The target was a response regulatory domain-containing protein from Alphaproteobacteria.

Target sequence: MASQTLQGCRILIVEDEFLLADDLAHVLDDAGATVLGPVPSVRDALELIAGEKAIDFAVLEVNLHGDMVFPVADALVARSVPFVFATGYDEWSLPERFFTVPRLEKPFRPERLSSKLEPLISCGAQQHH

Starting minibinder: PGYYLNERDPDRLMLARIDRLVSDLVERAAASGSEELARRAEEIRAEVHAVMRPIAAEIRRRQ

Structure prediction before any mutation:
């Protein structure tokens, strides 16, 4: 079942919109993941990253009330944590260093989020290696 | 917010409005230059979100 594919994964959500963040957290929790956050800002995300021993994956909103998420992405790269950017209809120009990072196009239905992430996340039994 | 374009559930719209207002408060407090006001505003947002979360969960169960 889909919920077994994320069992044991620790997934950070950085999203400034409460309802979206809550829906994402719910979908990932239903799939068996441990949700870190959600956190709504670059500052809160960096503090969480500094304090967490294990982060397996992250979902990053690019524009957090006008602050771009790129410092958070850089911190995750430094820790070898894979992530995706969530983007709106307007297709953002990302810094070149992030061109190969997968992108989730918004809007999407909550039930489709798990299926969109599952091919990108394979950390269940391999968490903490 | 593009994620829920055309949201029509009045309860979810209410939650979105509350979140925007409390987030605006946090932004204004952060811009004030007072670390104490900024901290207090973030605490207020956290408490508001704690109340909103079970309401959002109830709305999901109805859908």
């Amino acid at each position: 079942m889909a919920s077994q594919t994320l069992q044991g994964c620790r997934i950070l959500i950085v999203e400034d919109e409460f309802l979206l963040a809550d829906d994402l957290a719910h979908v990932l929790d239903d799939a068996g993941a441990t949700v870190l956050g959600p956190v709504p800002s670059v500052r809160d995300a960096l503090e969480l990253i500094a304090g967490e021993k294990a982060i397996d994956f992250a979902v990053l909103e690019v524009n957090l009330h006008g602050d771009m998420v790129f410092p958070v992405a850089d911190a995750l790269v430094a820790r070898s944590v894979p992530f995706v950017f969530a983007t709106g209809y307007d297709e953002w120009s990302l810094p070149e260093r992030f061109f190969t990072v997968p992108r989730l196009e918004k809007p999407f239905r909550p039930e489709r989020l798990s299926s969109k992430l599952e091919p990108l996340i394979s950390c269940g039994a391999q968490q903490h290696h | 917010p593009g994620y829920y374009l055309n949201e029509r559930d009045p309860d979810r719209l209410m939650l979105a409005r509350i979140d925007r207002l409390v987030s605006d408060l946090v932004e204004r407090a952060a811009a004030s230059g007072s670390e104490e006001l900024a901290r207090r505003a973030e605490e207020i947002r956290a408490e508001v979100h704690a109340v909103m979360r079970p309401i959002a969960a109830e709305i999901r169960r109805r859908q």

Every structure and outcome described here was computed, and none was measured.

## Variant 1

D19N + M52G came out far behind the starting design in the prediction. Binder Asp19 and Met52, one from each helix, had both touched target Phe18, and Asp19 had hydrogen-bonded to its backbone. The variant could not be placed reliably on the target. The hold on Phe18 probably mattered, although the two edits could not be judged separately.

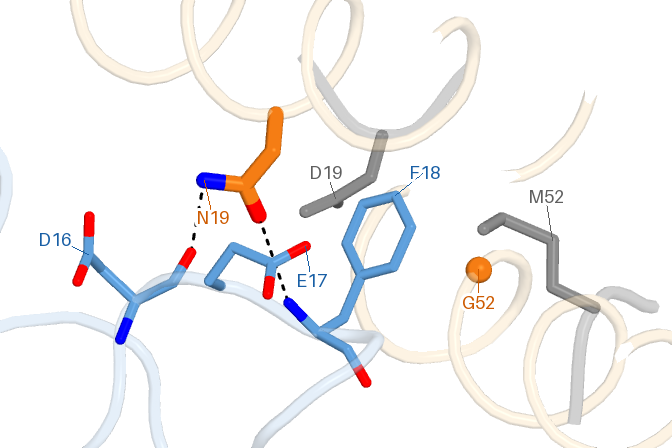
D19N + M52G beside target Asp16, Glu17 and Phe18, with old side chains gray, new ones orange and target residues blue. In every panel, a dashed line is a polar contact in that particular model; some don't hold up in repeat predictions, and the text doesn't count them.

## Variant 2

The predicted effect of L5E was strongly positive, and this variant became the working design. In the binder's loop, Leu5 had grazed target Tyr89, whereas Glu5 made no lasting contact. The benefit may have been indirect, since binder Tyr3 gained a backbone hydrogen bond to target Glu17 and packing against Leu19.

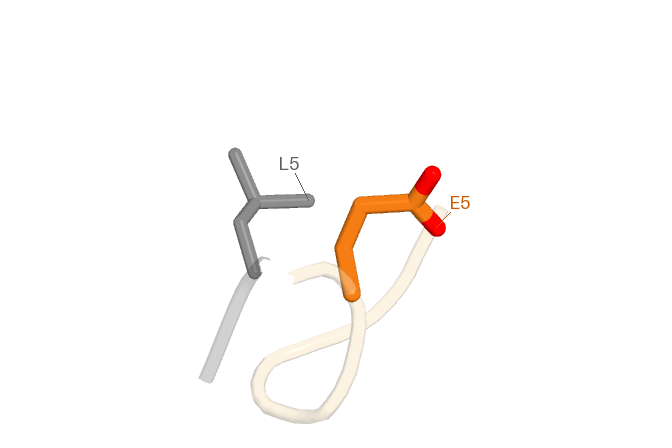
L5E, with the old binder overlaid on the new pose and no target residue near enough to draw.

## Variant 3

R12H was far inferior by the score and was dropped. On the binder's first helix, Arg12 had rested on target Leu19 and formed a salt bridge with Asp23. Histidine, shorter and mostly uncharged, kept only the packing. The missing charge pair was a likely cause, though binder Tyr3 also lost its hydrogen bonds to target Glu17 and Asp23.

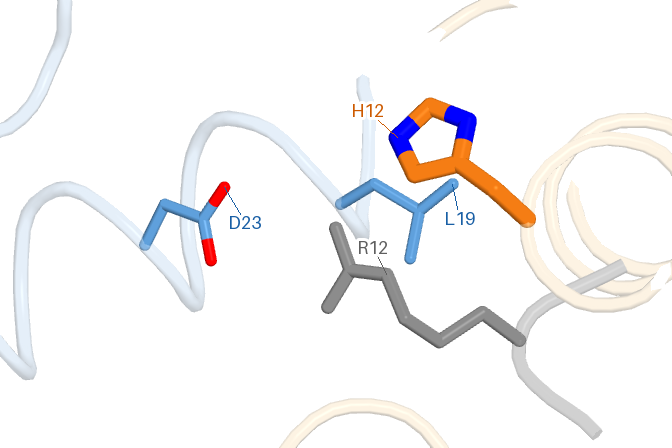
R12H with target Leu19 and Asp23.

## Variant 4

R60G was computed to be highly unfavorable. Near the end of the binder's second helix, Arg60 had paired with target Asp22 and Asp23 and lain against His26. Glycine, with no side chain to offer this acidic patch, lost these contacts, and Arg60 was retained.

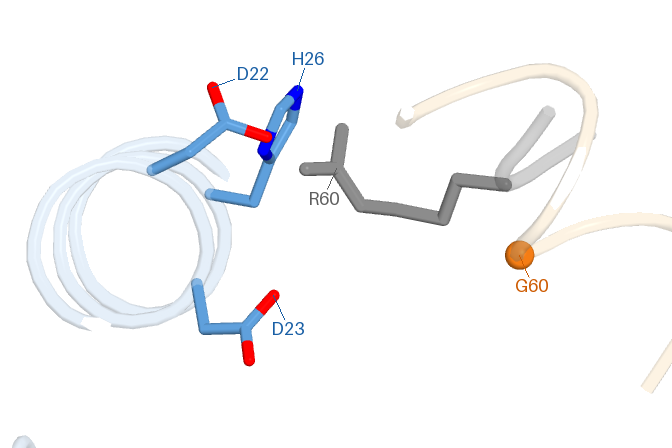
R60G with target Asp22, Asp23 and His26.

## Variant 5

A56M came out behind the working design in the prediction. Binder Ala56 had touched only target Phe18, while methionine also reached Leu19 and Asp22. However, binder Tyr3 and Leu15 both lost their packing on target Leu19, suggesting that the larger side chain displaced useful neighbors. Alanine stayed.

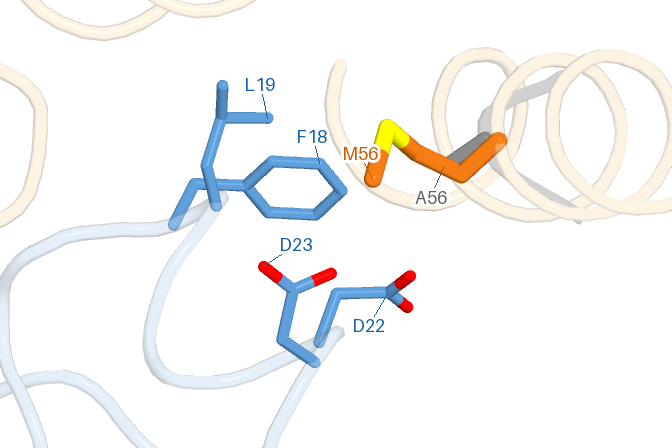
A56M among target Phe18, Leu19, Asp22 and Asp23.

## Variant 6

The predicted effect of R39L was neutral, and the edit was not kept. Arg39, on the binder's second helix, had only brushed target Arg43. Leucine lay more firmly against it and removed a like charge, but neither change brought an evident benefit.

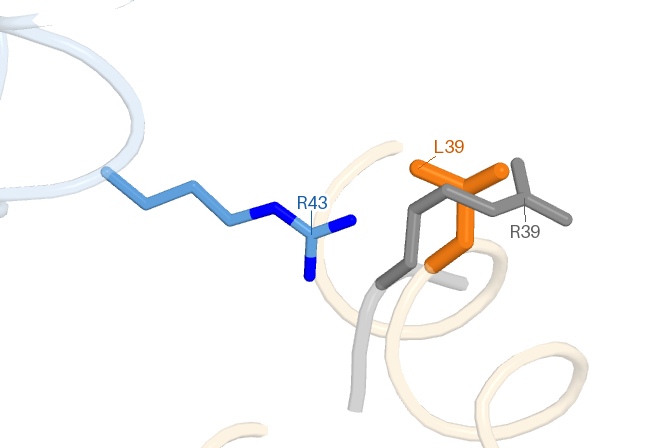
R39L next to target Arg43.

## Variant 7

By the score, Y4F was inferior, so tyrosine remained. Binder Tyr4 had made only slight contact with target Leu19. Phenylalanine, lacking the hydroxyl, settled against target Asp23, Leu24, Val27, Phe108 and Pro110, and the binder shifted. Its Tyr3 traded hydrogen bonds to target Glu17 and Asp23 for one to Glu15, a rearrangement that may have cost more than the new packing returned.

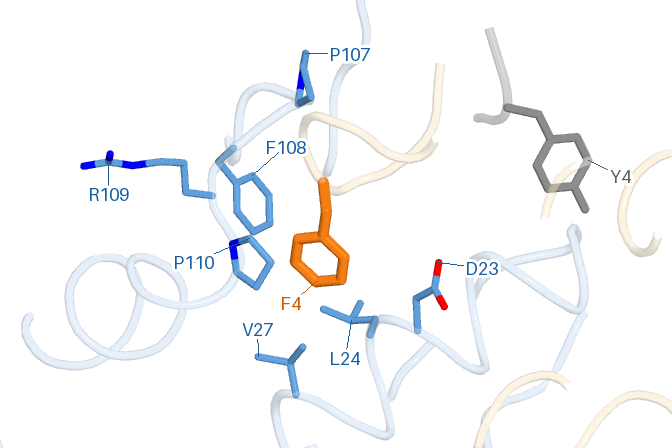
Y4F near target Asp23, Leu24, Val27, Phe108 and Pro110, with the old binder overlaid on the new pose.

## Variant 8

R45Q + A46R came out ahead in the prediction, and both edits were carried forward. On the binder's second helix, Gln45 touched target Pro40 as arginine had. Binder Ala46 had lacked a stable contact, but Arg46 formed a salt bridge with target Asp44. Moving the positive charge toward an acid plausibly helped, although neither edit was tried alone.

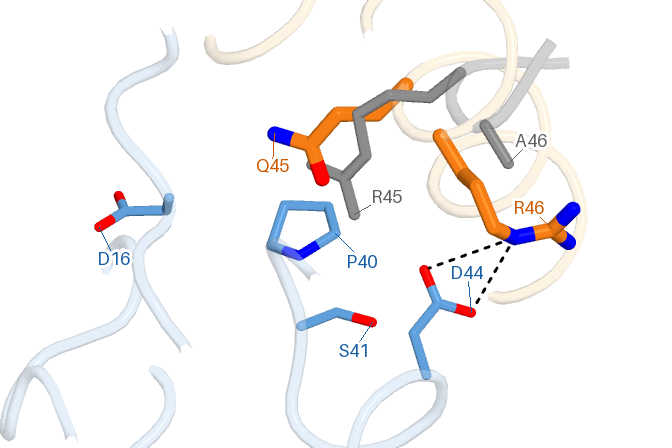
R45Q + A46R with target Asp16, Pro40, Ser41 and Asp44.

## Variant 9

R60L had a negative predicted effect and was set aside. Leucine could not replace the salt bridges from binder Arg60 to target Asp22 and Asp23, and it scarcely reached His26. Binder Tyr3 also changed partners. Together with the glycine result, this suggested that position 60 needed charge as well as bulk.

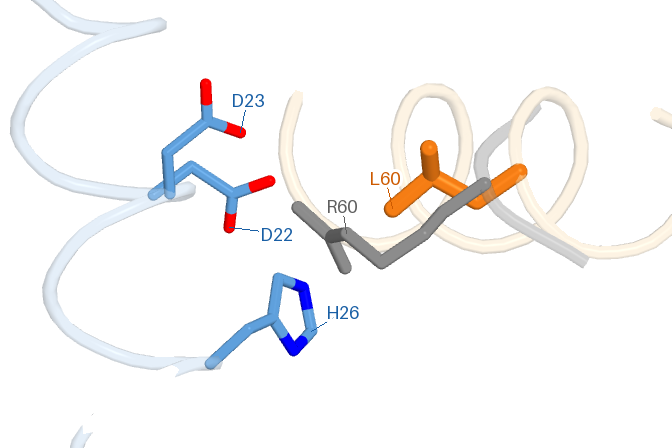
R60L facing target Asp22, Asp23 and His26.

## Variant 10

H49W was computed to be favorable and joined the working design. In the middle of the binder's second helix, His49 had contacted target Phe18 and Pro40. Tryptophan kept both and added Asp16, Glu17, Ala21 and Pro38. Its broad indole ring apparently filled a surface that histidine had only partly covered.

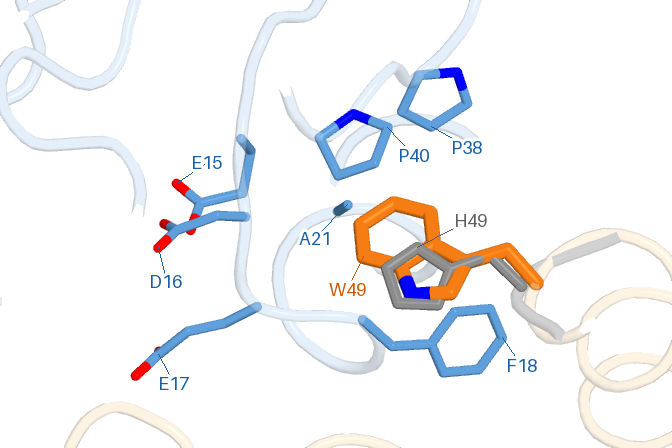
H49W among target Asp16, Glu17, Phe18, Ala21, Pro38 and Pro40.

## Variant 11

R39F came out about level with the working design in the prediction and was not adopted. Binder Arg39 by now lay against target Arg43, and phenylalanine did the same, while the salt bridge from binder Glu35 to that arginine disappeared. As with leucine, the position seemed tolerant of a hydrophobic replacement.

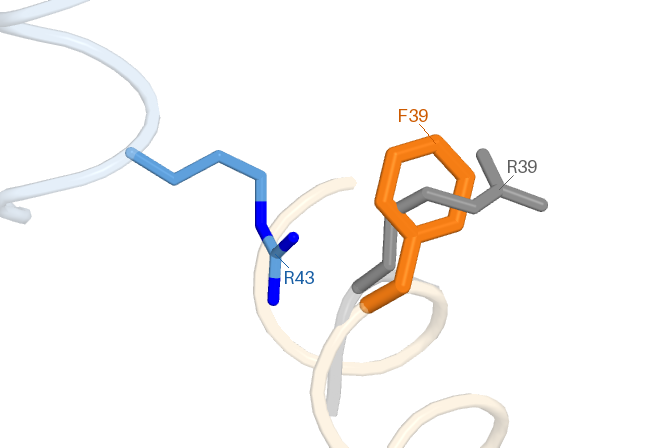
R39F beside target Arg43.

## Variant 12

For L15M + W49R, the predicted effect was strongly negative, and neither edit was kept. Binder Leu15 had rested on target Leu19, whereas methionine only skimmed Phe18 and Leu19. Binder Arg49 hydrogen-bonded to the backbone of target Asp16 but retained only Phe18 from the broad footprint of tryptophan. Poorer packing at either site could have contributed.

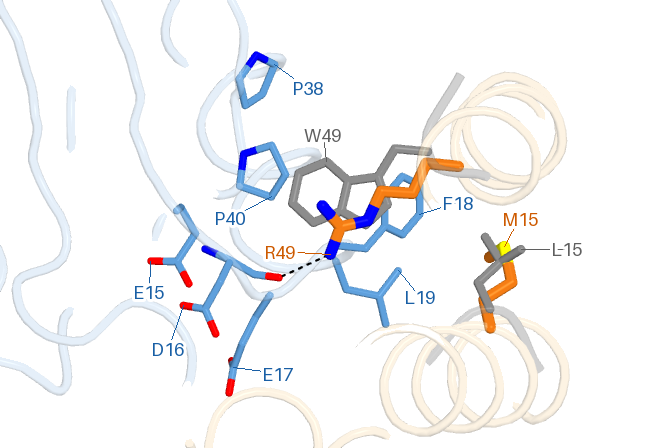
L15M + W49R with target Asp16, Phe18, Leu19, Pro38 and Pro40.

## Variant 13

R53Y + A56R was inferior by the score and was discarded. Binder Tyr53 pressed on target Phe18 and Asp22, which arginine had only grazed. Binder Arg56 kept alanine's contact with Phe18 and added salt bridges to target Asp22 and Asp23. These apparent gains did not explain the result, though both variants that enlarged position 56 had now fallen behind.

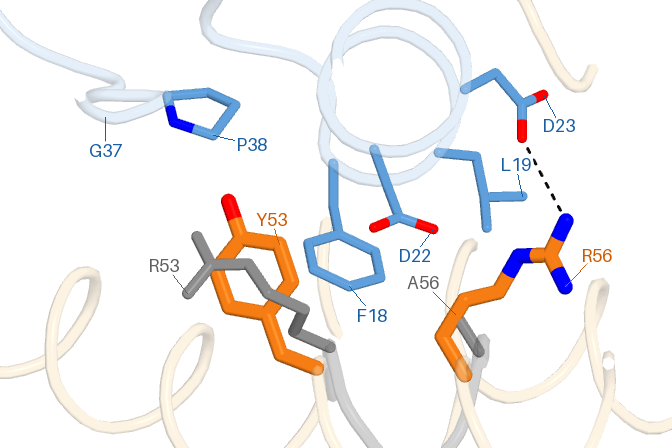
R53Y + A56R near target Phe18, Asp22, Asp23 and Pro38.

## Variant 14

R12Y + R60M was computed to be unfavorable, so both arginines stayed. Binder Tyr12 preserved the packing on target Leu19 without the salt bridge to Asp23, and binder Met60 found no consistent partner. Leaving target Asp22 and Asp23 without these positive charges probably accounted for the decline, with each edit's share unknown.

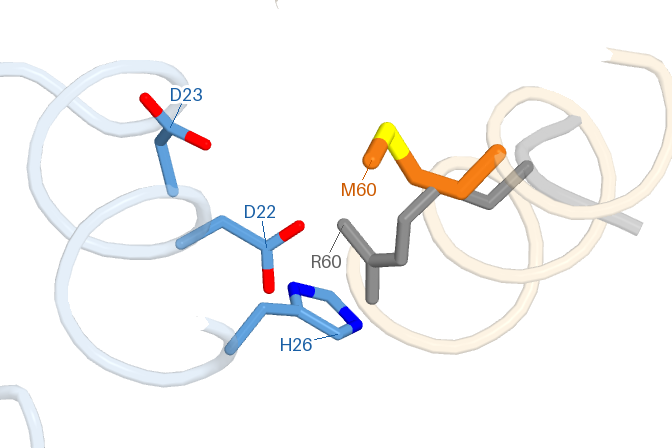
The R60M edit with target Asp22, Asp23 and His26.

## Variant 15

In the prediction, E35A + W49H came out behind, leaving the working design unchanged. Alanine removed the salt bridge between binder Glu35 and target Arg43, while histidine shrank the contacts of binder position 49 back to target Phe18 and Pro40. Variant 10 had already favored tryptophan over histidine, so this result did not establish a need for Glu35.

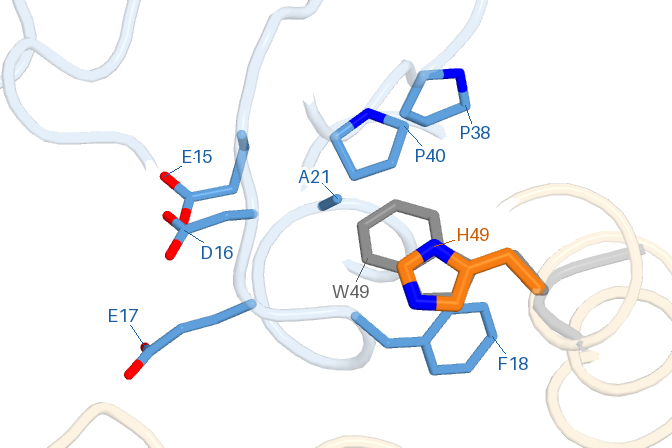
The W49H edit with target Asp16, Glu17, Phe18, Ala21, Pro38 and Pro40.

## Variant 16

W49L + R60N was far inferior by the score and was rejected. Binder Leu49, though hydrophobic, reached only target Phe18 and Pro40. Binder Asn60 offered a hydrogen bond to target Asp22 in place of arginine's salt bridges, and binder Tyr3 lost its usual hydrogen bonds. The smaller side chains appeared to weaken packing and charge pairing at once.

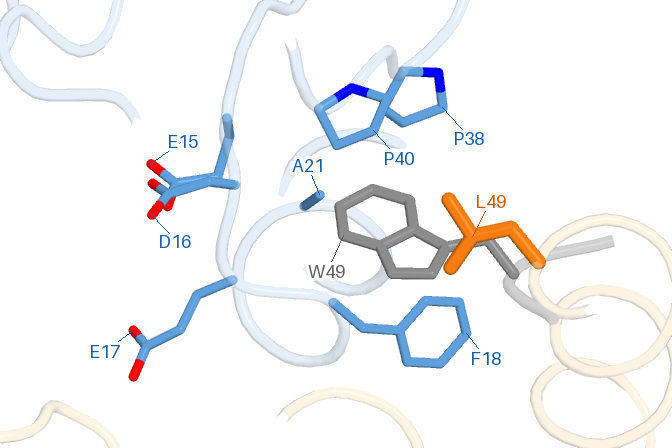
The W49L edit near target Phe18, Ala21, Pro38 and Pro40.

## Variant 17

The predicted effect of Y3S + R12Y was negative, and the pair was not retained. Binder Tyr3 had lain against target Leu19, Leu20, Asp23 and Pro110, with hydrogen bonds to Glu17 and Asp23. Serine maintained none of this. Binder Tyr12 again kept target Leu19 but gave up the salt bridge to Asp23, so either loss could have been responsible.

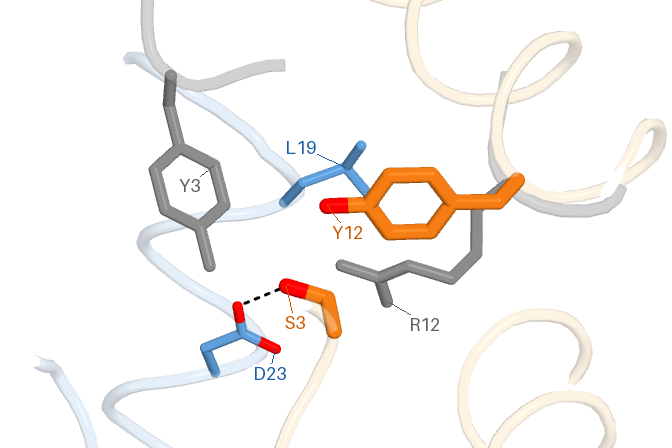
Y3S + R12Y by target Leu19 and Asp23, with the old binder overlaid on the new pose.

## Variant 18

A38Y was computed to be roughly neutral, and alanine was kept. On the binder's second helix, Ala38 had hardly reached target Arg43. Even tyrosine made only glancing contact with target Arg43 and Asp67, as might be expected at the rim of an interface.

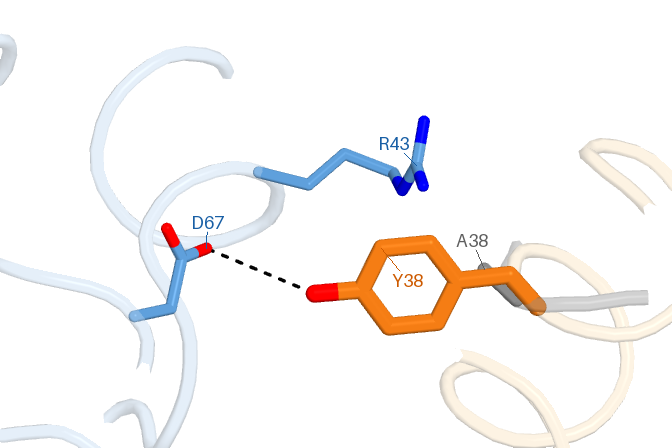
A38Y near target Arg43 and Asp67.

## Lessons for this target

The best design overall was variant 10, carrying L5E + R45Q + A46R + H49W. It came out far ahead of the start in the prediction, with a confidently modelled interface.

Final sequence: PGYYENERDPDRLMLARIDRLVSDLVERAAASGSEELARRAEEIQREVWAVMRPIAAEIRRRQ

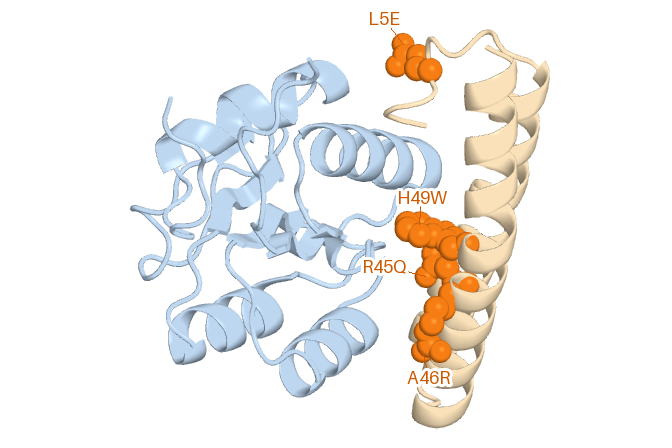
The final complex, with the target pale blue, the binder pale orange and side chains that differ from the start as orange spheres.

The predictions favored a binder that covered target Phe18 and Leu19 and supplied positive charge to the nearby acids. The clearest preferences were a broad aromatic ring at binder position 49, spanning target Phe18, Pro38 and Pro40, and arginines at binder positions 12 and 60, facing the Asp22 and Asp23 patch. Glutamate was preferred to leucine at binder position 5, perhaps through its effect on the loop. Support for binder Tyr3, Leu15, Asp19, Met52 and the Gln45 and Arg46 pair came only from combined edits, while positions 38 and 39 were indifferent to the changes tried.

The predictions argued against removing the charge at binder position 12 or 60, shrinking Trp49, enlarging Ala56 or replacing Tyr4 with phenylalanine. Added contacts alone did not ensure a better outcome, particularly when they came at the expense of existing ones around target Leu19.